# A helical minibinder against a DUF2147 domain

A surface that mixes hydrocarbon with charge poses a double problem: a binder must shield the nonpolar groups from water without stranding the polar ones. The site studied here, on a DUF2147 domain-containing protein from Sphingomonadales, was of this kind, with both sorts of side chain spread over strands and loops.

Target sequence: MTLARITIALTLLFTASTSTATAAGNKSQGVWKNPSGSVHVRAEPCGKFMCGVVVWANDKAIADAKKGSNKPLVGSSLFRDFKVVKDGVWRGRVFVPDIGKTFSGTITVLDENRLEGKGCLLGGIGCRSQIWTRISA

Starting binder, 64 residues: ESETDRRIREDAELLERLIREGNPKAEDLYEAFAEAVEHQPEELRRKYGPVLEEKRRMLEEAAQ

This is the structural model for those sequences.
């Protein structure tokens, strides 16, 4: 009498998890455009921080950036070493290519599709802000 | 010169450069600079008040 062998088929369910929004600290990630739509920035992890790199810019933005920097605008890091300071709020440094200067910066995610980028003099005094609009997660 | 005073002076120098270049961010930097000076102790407000007036005049002339 041959013993019947039951073969357990282990089905590996590969779930493609594309999470566009998760816990605090991930709200800033994705691609954002500035108010005029001339620059697109990808916000992404950089070590223990959040950084933003220019992934696209129009010809005018590229030309303007050359006035303040000898480096290509596309590939430039605009958001530098941002760290979470409370839910939905990051602090770090903002590079402004067309004037060639770095300022203290605050990023606030206002909602799923809106990000306030703020640059300040004197470490938080004398501020100017812009609302960036999400393009993708 | 205090550290704060030095930073304000450097920001004033940057603002002058942007105005002379006709940089479109010059007015935004002026507004930020004015706010930063306004929050200072009286000594620094008195020192930089004339600088604010000069930069405002330069901006107005550049817009004409």
């Amino acid at each position: 009498m041959t013993l019947a062998r039951i073969t357990i088929a282990l089905t590996l369910l590969f779930t493609a998890s594309t999470s566009t929004a998760t816990a605090a600290g991930n709200k800033s990630q994705g691609v954002w455009k500035n108010p005029s739509g001339s620059v697109h920035v990808r916000a992404e992890p950089c070590g223990k921080f959040m950084c933003g790199v220019v992934v696209w810019a129009n010809d005018k933005a590229i030309a303007d950036a050359k006035k303040g920097s000898n480096k290509p605008l596309v590939g430039s890091s605009l958001f530098r070493d941002f760290k979470v300071v409370k839910d939905g709020v990051w602090r770090g440094r903002v590079f402004v290519p067309d004037i060639g200067k770095t300022f203290s910066g605050t990023i606030t995610v206002l909602d799923e599709n809106r990000l306030e980028g703020k640059g300040c003099l004197l470490g938080g005094i004398g501020c100017r802000s812009q609302i960036w609009t999400r393009i993708s997660a | 010169e205090s550290e704060t005073d030095r930073r304000i002076r450097e920001d004033a120098e940057l603002l002058e450069r942007l105005i002379r270049e006709g940089n479109p961010k010059a007015e935004d930097l002026y507004e930020a600079f004015a706010e930063a000076v306004e929050h200072q102790p009286e000594e620094l407000r008195r020192k930089y008040g004339p600088v604010l007036e000069e930069k405002r005049r330069m901006l107005e002339e550049a817009a004409q």

Structures and outcomes alike were computed: a prediction, not an assay, decided each comparison. Every mutation was made in the binder, and each mutant was compared with its parent, the best design up to that point.

## Helix 2 beside target L121 and L122

The mutation A36->V enlarged an alanine on binder helix 2 that lay against target L122 and I125. Its predicted effect on binding was favorable, and the mutant became the parent. Valine kept both contacts and added target L121, although binder I8 parted from target L122. The extra methyl groups probably filled space among these aliphatic side chains.

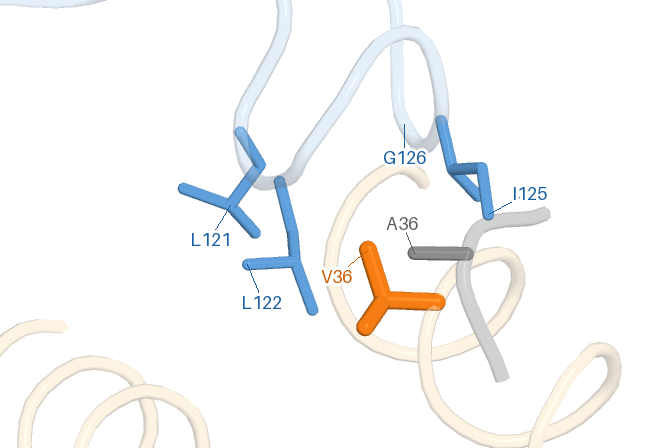
A36->V beside target L121, L122, I125 and G126, with the old side chain gray, the new one orange and target residues blue. Each close-up shows one of several predicted models, with close polar atoms joined by dashes; the text counts only contacts that most of the models share.

F33->Y added a hydroxyl to a helix 2 ring that only grazed target L121. With this mutation, predicted binding came out weaker than for the parent, which was retained. Tyrosine lay against target L121 and L122, but the binder shifted, gaining some contacts and losing others, including that of its L29 with target L121. Accommodating the hydroxyl may have compromised the overall fit.

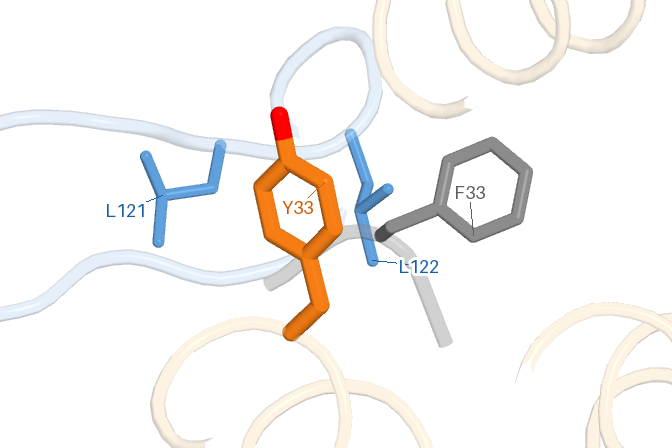
F33->Y beside target L121 and L122.

## Helix 1 at the backbone of target I99

R17->M replaced a helix 1 arginine that formed a hydrogen bond with the backbone of target I99. Relative to the parent, the mutant was predicted to bind far worse, and it was set aside. It could not be placed reliably on the target. Methionine is long and flexible, but lacks arginine's charge and hydrogen bond donors, either of which may have mattered.

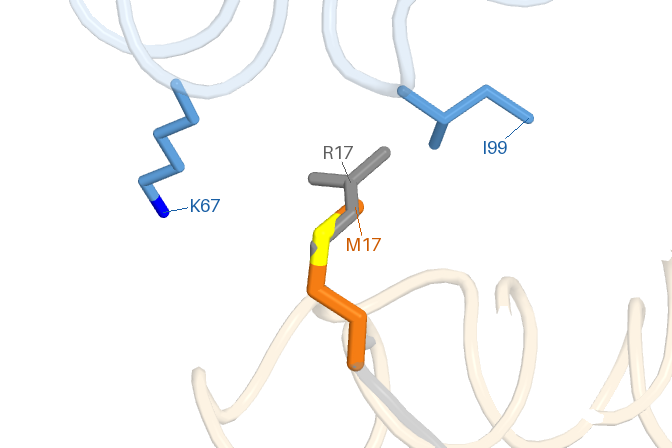
R17->M laid onto the parent's pose, near target K67 and I99.

R17->E reversed the charge of that same partner of target I99. The computed effect was strongly unfavorable, so arginine stayed. Again no dependable binding geometry emerged. Glutamate cannot donate a hydrogen bond to a backbone carbonyl, and since neutral methionine also fared badly, losing arginine was a likelier cause than gaining a negative charge.

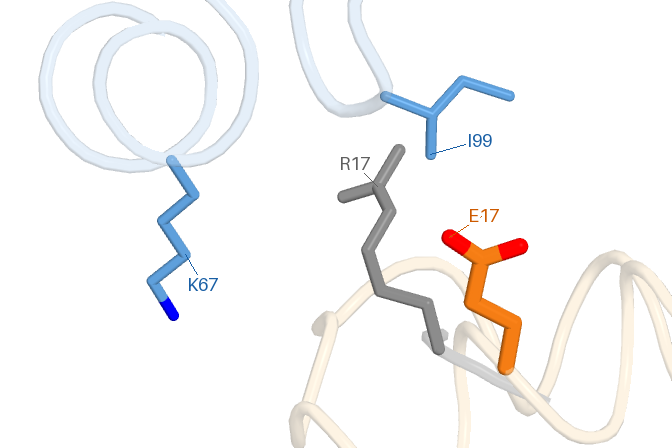
R17->E near target K67 and I99.

## Facing the target's strands

L29->F put an aromatic ring on helix 2, where leucine had rested on target L121. Modelled binding came out stronger than for the parent, and the mutation was carried forward. Phenylalanine reached target I99, K101 and F103 as well as L121, while binder D28 gained a salt bridge with target R128. The broad ring apparently spanned a patch that leucine had covered only in part.

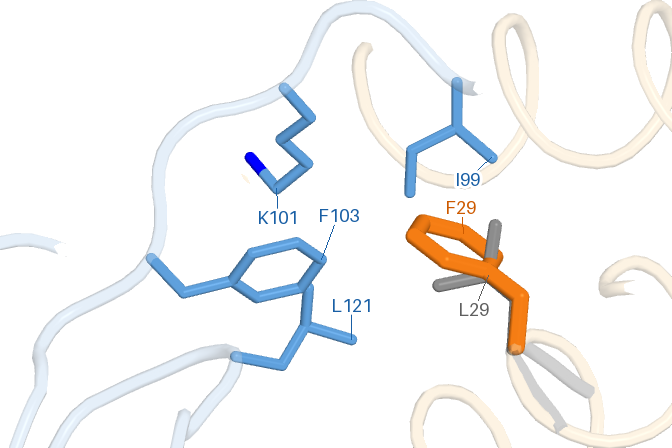
L29->F among target I99, K101, F103 and L121.

E31->N shortened and neutralized a helix 2 glutamate in marginal contact with target R128. The mutant was expected to bind about as well as the parent and was not adopted. Asparagine likewise only brushed that arginine, suggesting that the charge contributed little in this parent.

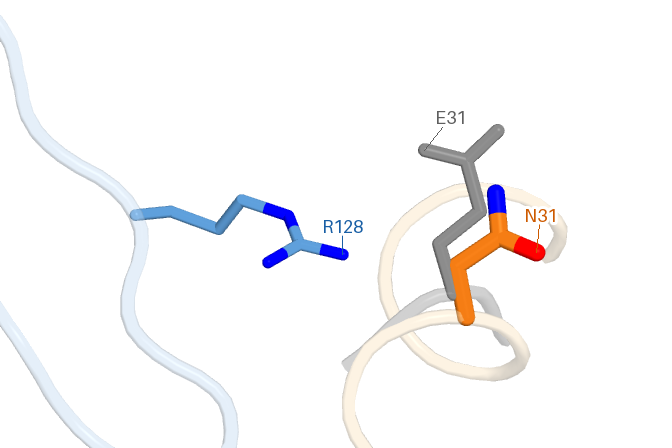
E31->N beside target R128.

D11->W replaced a helix 1 aspartate that formed a salt bridge with target K101 and touched target L121. The predicted effect was unfavorable, and aspartate was kept. The binder took a different pose, with tryptophan against target I99, F103, L121 and G126 and hydrogen-bonded to the backbone of that glycine. The indole may have competed for the patch held by binder F29, while also forfeiting the salt bridge.

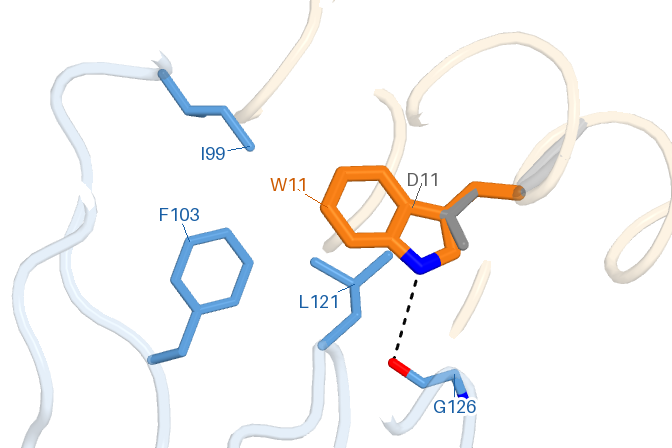
D11->W with the parent laid onto the new pose, among target I99, F103, L121 and G126.

## Around the turn between the helices

L18->P altered a helix 1 leucine that leaned on target I99. With proline, computed binding came out far weaker, and the parent stood. No trustworthy complex was obtained. Proline lacks the amide hydrogen that a helix needs, so it probably distorted the backbone as well as removing a nonpolar contact.

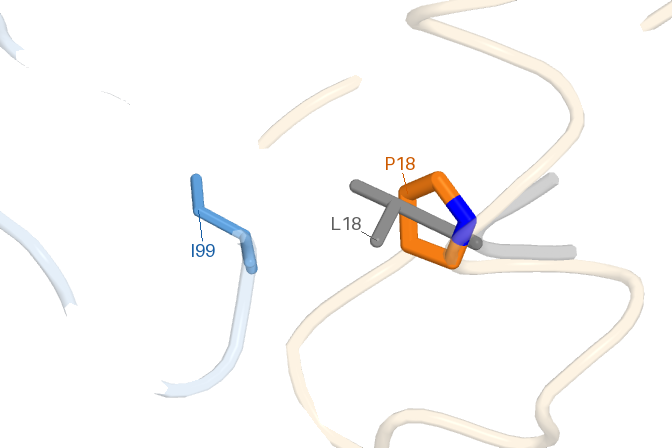
L18->P laid onto the parent's pose, beside target I99.

N23->H changed a binder loop residue that was hydrogen-bonded to the backbone of target D98. Relative to the parent, the mutant was predicted to bind about the same, so asparagine remained. Histidine preserved the bond and added packing against that aspartate, but binder K25 and D28 lost packing against target V96 and R128, respectively. The gains and losses may have cancelled.

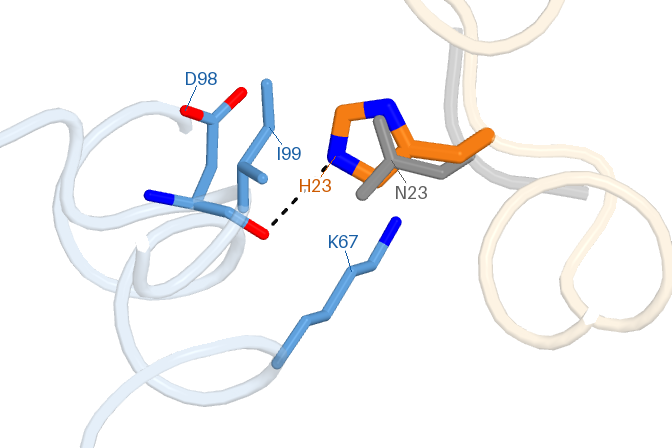
N23->H near target K67, D98 and I99.

E21->W placed a large ring at the end of helix 1, where glutamate had scarcely reached target K67. The modelled effect on binding was unfavorable, and the mutation was dropped. Tryptophan engaged the lysine no better, and binder R17 lost its hydrogen bond to target I99. The added bulk seemingly disturbed its surroundings without finding a surface to cover.

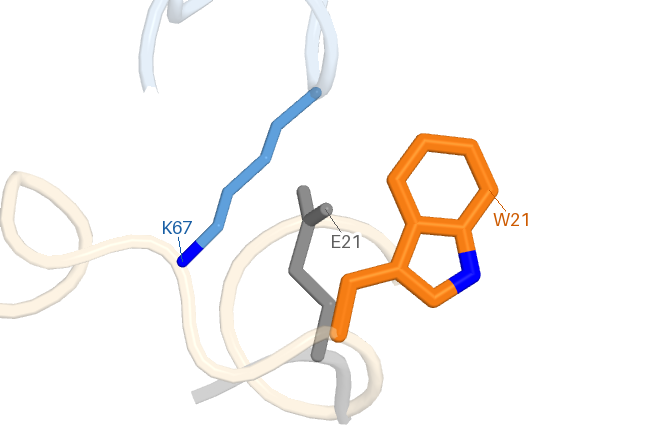
E21->W near target K67.

## The nonpolar face of helix 2

F29->Q substituted an amide for the ring lying against target I99, K101, F103 and L121. Predicted binding came out far weaker than for the parent, which was kept. The mutant had no well-defined position on the target. Glutamine is costly to bury without hydrogen bond partners, and this largely nonpolar patch probably offered too few.

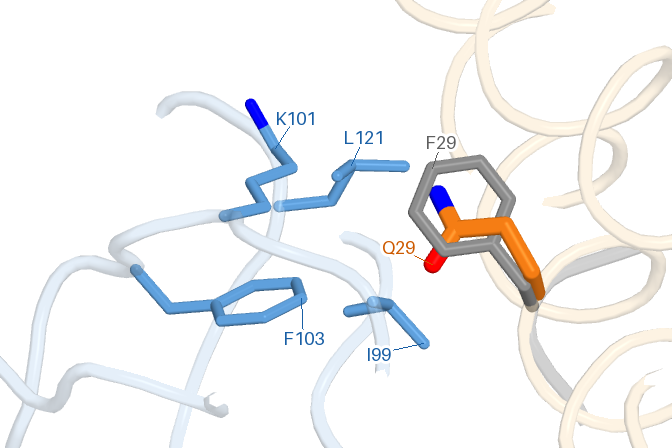
F29->Q laid onto the parent's pose, among target I99, K101, F103 and L121.

V36->Y enlarged the valine nestled among target L121, L122 and I125. Relative to the parent, the mutant was expected to bind far worse, and valine stayed. Its placement was too uncertain for contacts to be assigned. Taken with the comparison of alanine and valine, this suggested a space that admitted a small branched group but not a phenol ring.

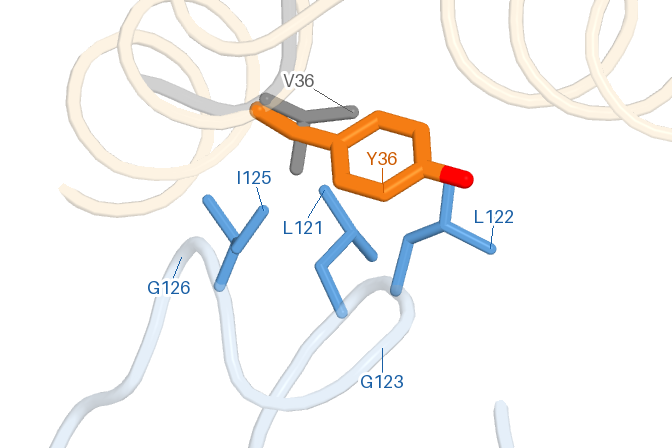
V36->Y laid onto the parent's pose, beside target L121, L122, G123, I125 and G126.

F29->M exchanged the ring spanning target I99, K101, F103 and L121 for a flexible thioether. The computed effect was unfavorable, and phenylalanine was retained. Methionine held only target L121, as leucine had. Nonpolar character thus seemed enough to keep a defined complex, whereas covering the whole patch appeared to need the breadth of a ring.

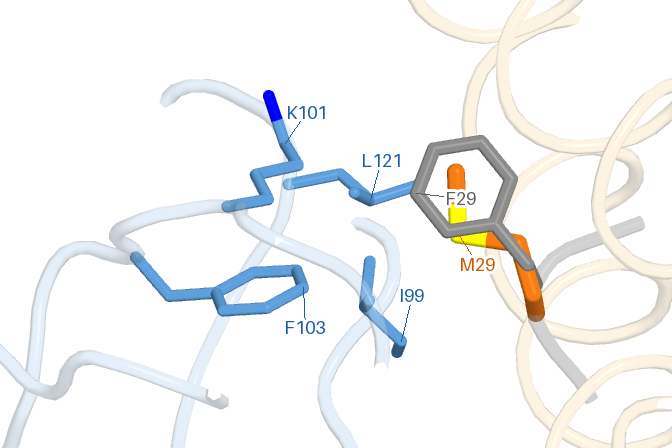
F29->M among target I99, K101, F103 and L121.

## Along the target from L122 to R128

R7->H shortened a residue early in helix 1 that lay across target L122. With histidine, modelled binding came out weaker, and the parent was unchanged. The new ring only skimmed that leucine, and target L121 lost its contact with binder D11 while gaining one with binder A32. Arginine's long chain had probably supplied reach that histidine lacked.

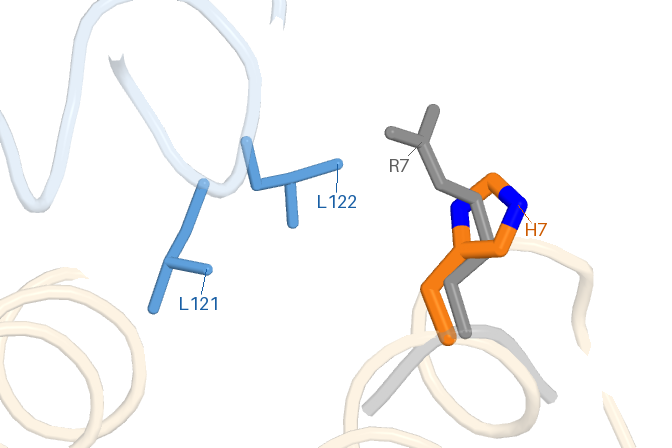
R7->H beside target L121 and L122.

E35->R reversed the charge of a helix 2 glutamate that touched target G126 and formed a salt bridge with target R128. The mutant was predicted to bind worse than the parent and was discarded. Arginine made only glancing contact with target I125 and G126. Replacing an ion pair with neighboring positive charges was the likely cost.

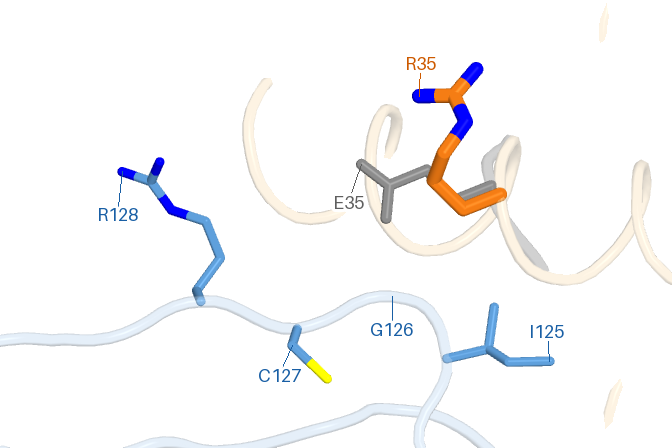
E35->R near target I125, G126, C127 and R128.

A32->L extended a helix 2 alanine that, in this parent, rested on target G126. The predicted effect was strongly favorable, and the mutant became the parent. Leucine kept that contact and reached target F103 and R128, probably filling a gap between the aromatic ring and the arginine side chain. Binder P24 also met target K67. The gain came even though binder R17 lost its hydrogen bond to target I99 and binder K25 lost packing against target V96 and D98.

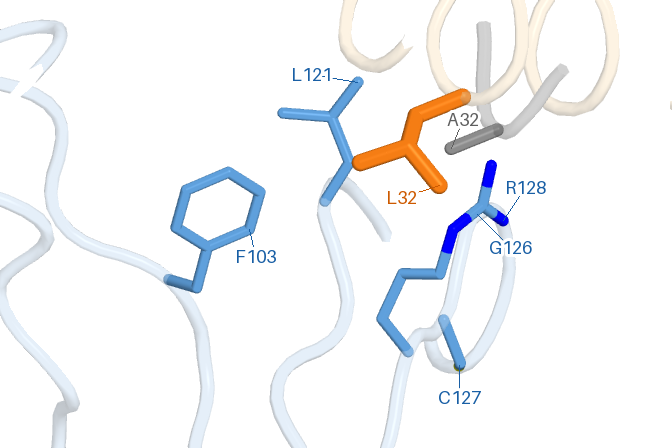
A32->L among target F103, L121, G126, C127 and R128.

## Near target K101 and behind the contact face

L14->I swapped a helix 1 leucine lying on target K101 for its isomer. Computed binding came out weaker than for the parent, so leucine stayed. Isoleucine still touched the lysine, binder R17 regained its bond to target I99, and binder K25 again packed against target D98. These contacts did not explain the decline, although branching close to the backbone generally suits a helix less well.

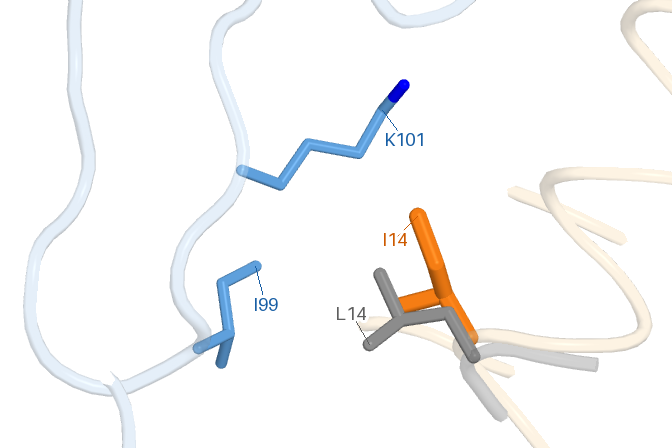
L14->I beside target I99 and K101.

L15->Q put a polar group in place of a helix 1 leucine with no consistent target contact. Relative to the parent, the mutant was expected to bind far worse, and it was set aside. No reliable arrangement of the complex emerged. The leucine may have helped hold the binder's helices together, supporting the interface indirectly.

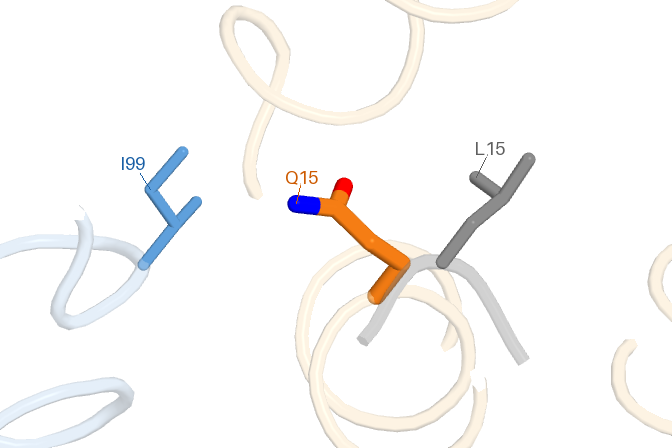
L15->Q laid onto the parent's pose, near target I99.

A34->R introduced a long, charged side chain at a helix 2 position that had no persistent contact with the target. The predicted effect was neutral, and alanine was kept. Arginine found no lasting partner on the target either and probably faced solvent. Binder E31 lost a salt bridge that it had made with target R128 in this parent, at no evident cost.

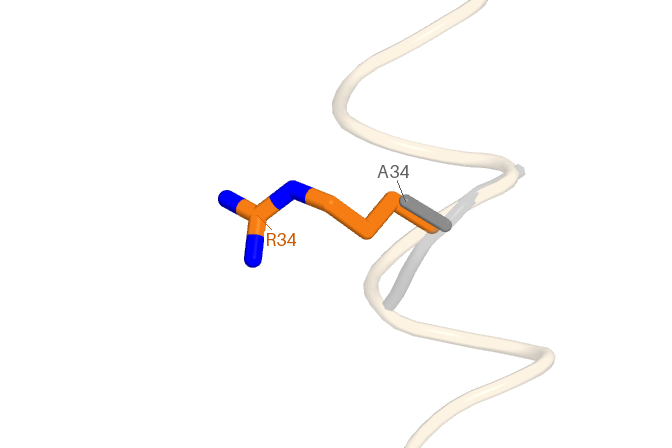
A34->R, with no target residue near enough to be drawn.

## What the site asked of a binder

The best design overall carried A36->V, L29->F and A32->L. It was predicted to bind far better than the starting binder, and its interface was modelled with confidence.

Final sequence: ESETDRRIREDAELLERLIREGNPKAEDFYELFAEVVEHQPEELRRKYGPVLEEKRRMLEEAAQ

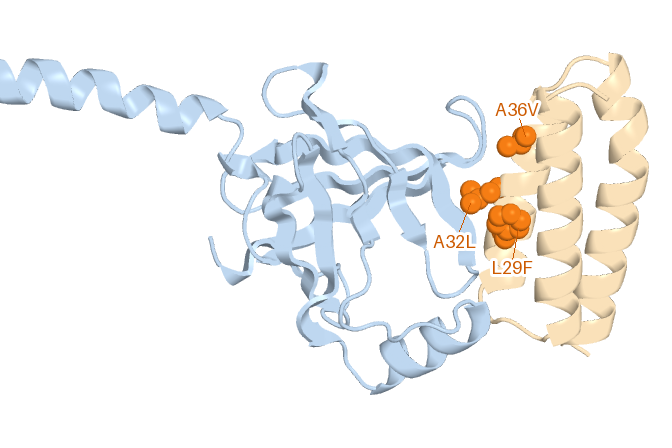
The whole final complex, with the target pale blue, the binder pale orange and the side chains that differ from the start as orange spheres.

The predictions favored a nonpolar ridge on binder helix 2, with each side chain sized to its place: an aromatic ring at 29 over target I99, F103 and L121, a leucine at 32 against target F103, G126 and R128, and a compact valine at 36 among target L121, L122 and I125.

Around that ridge, they favored keeping acidic residues at binder positions 11 and 35, near target K101 and R128, a long arginine at 7 across target L122, and leucines at 14 and 18 against target K101 and I99. Binder L15 and R17 also appeared important, although neither made a steady target contact in the final complex. Binder position 23 accepted either asparagine or histidine as a partner for the backbone of target D98, and positions 31 and 34 tolerated the replacements tried.

The changes to avoid in the binder, as far as the predictions showed, were polar or slender side chains at 29, bulky rings at 11, 21 and 36, a hydroxyl on the ring at 33, a positive charge at 35, isoleucine at 14, a polar residue at 15, loss of the arginine at 17 and proline at 18. Added bulk seemed to help only where the target offered a matching space and the binder could keep its pose.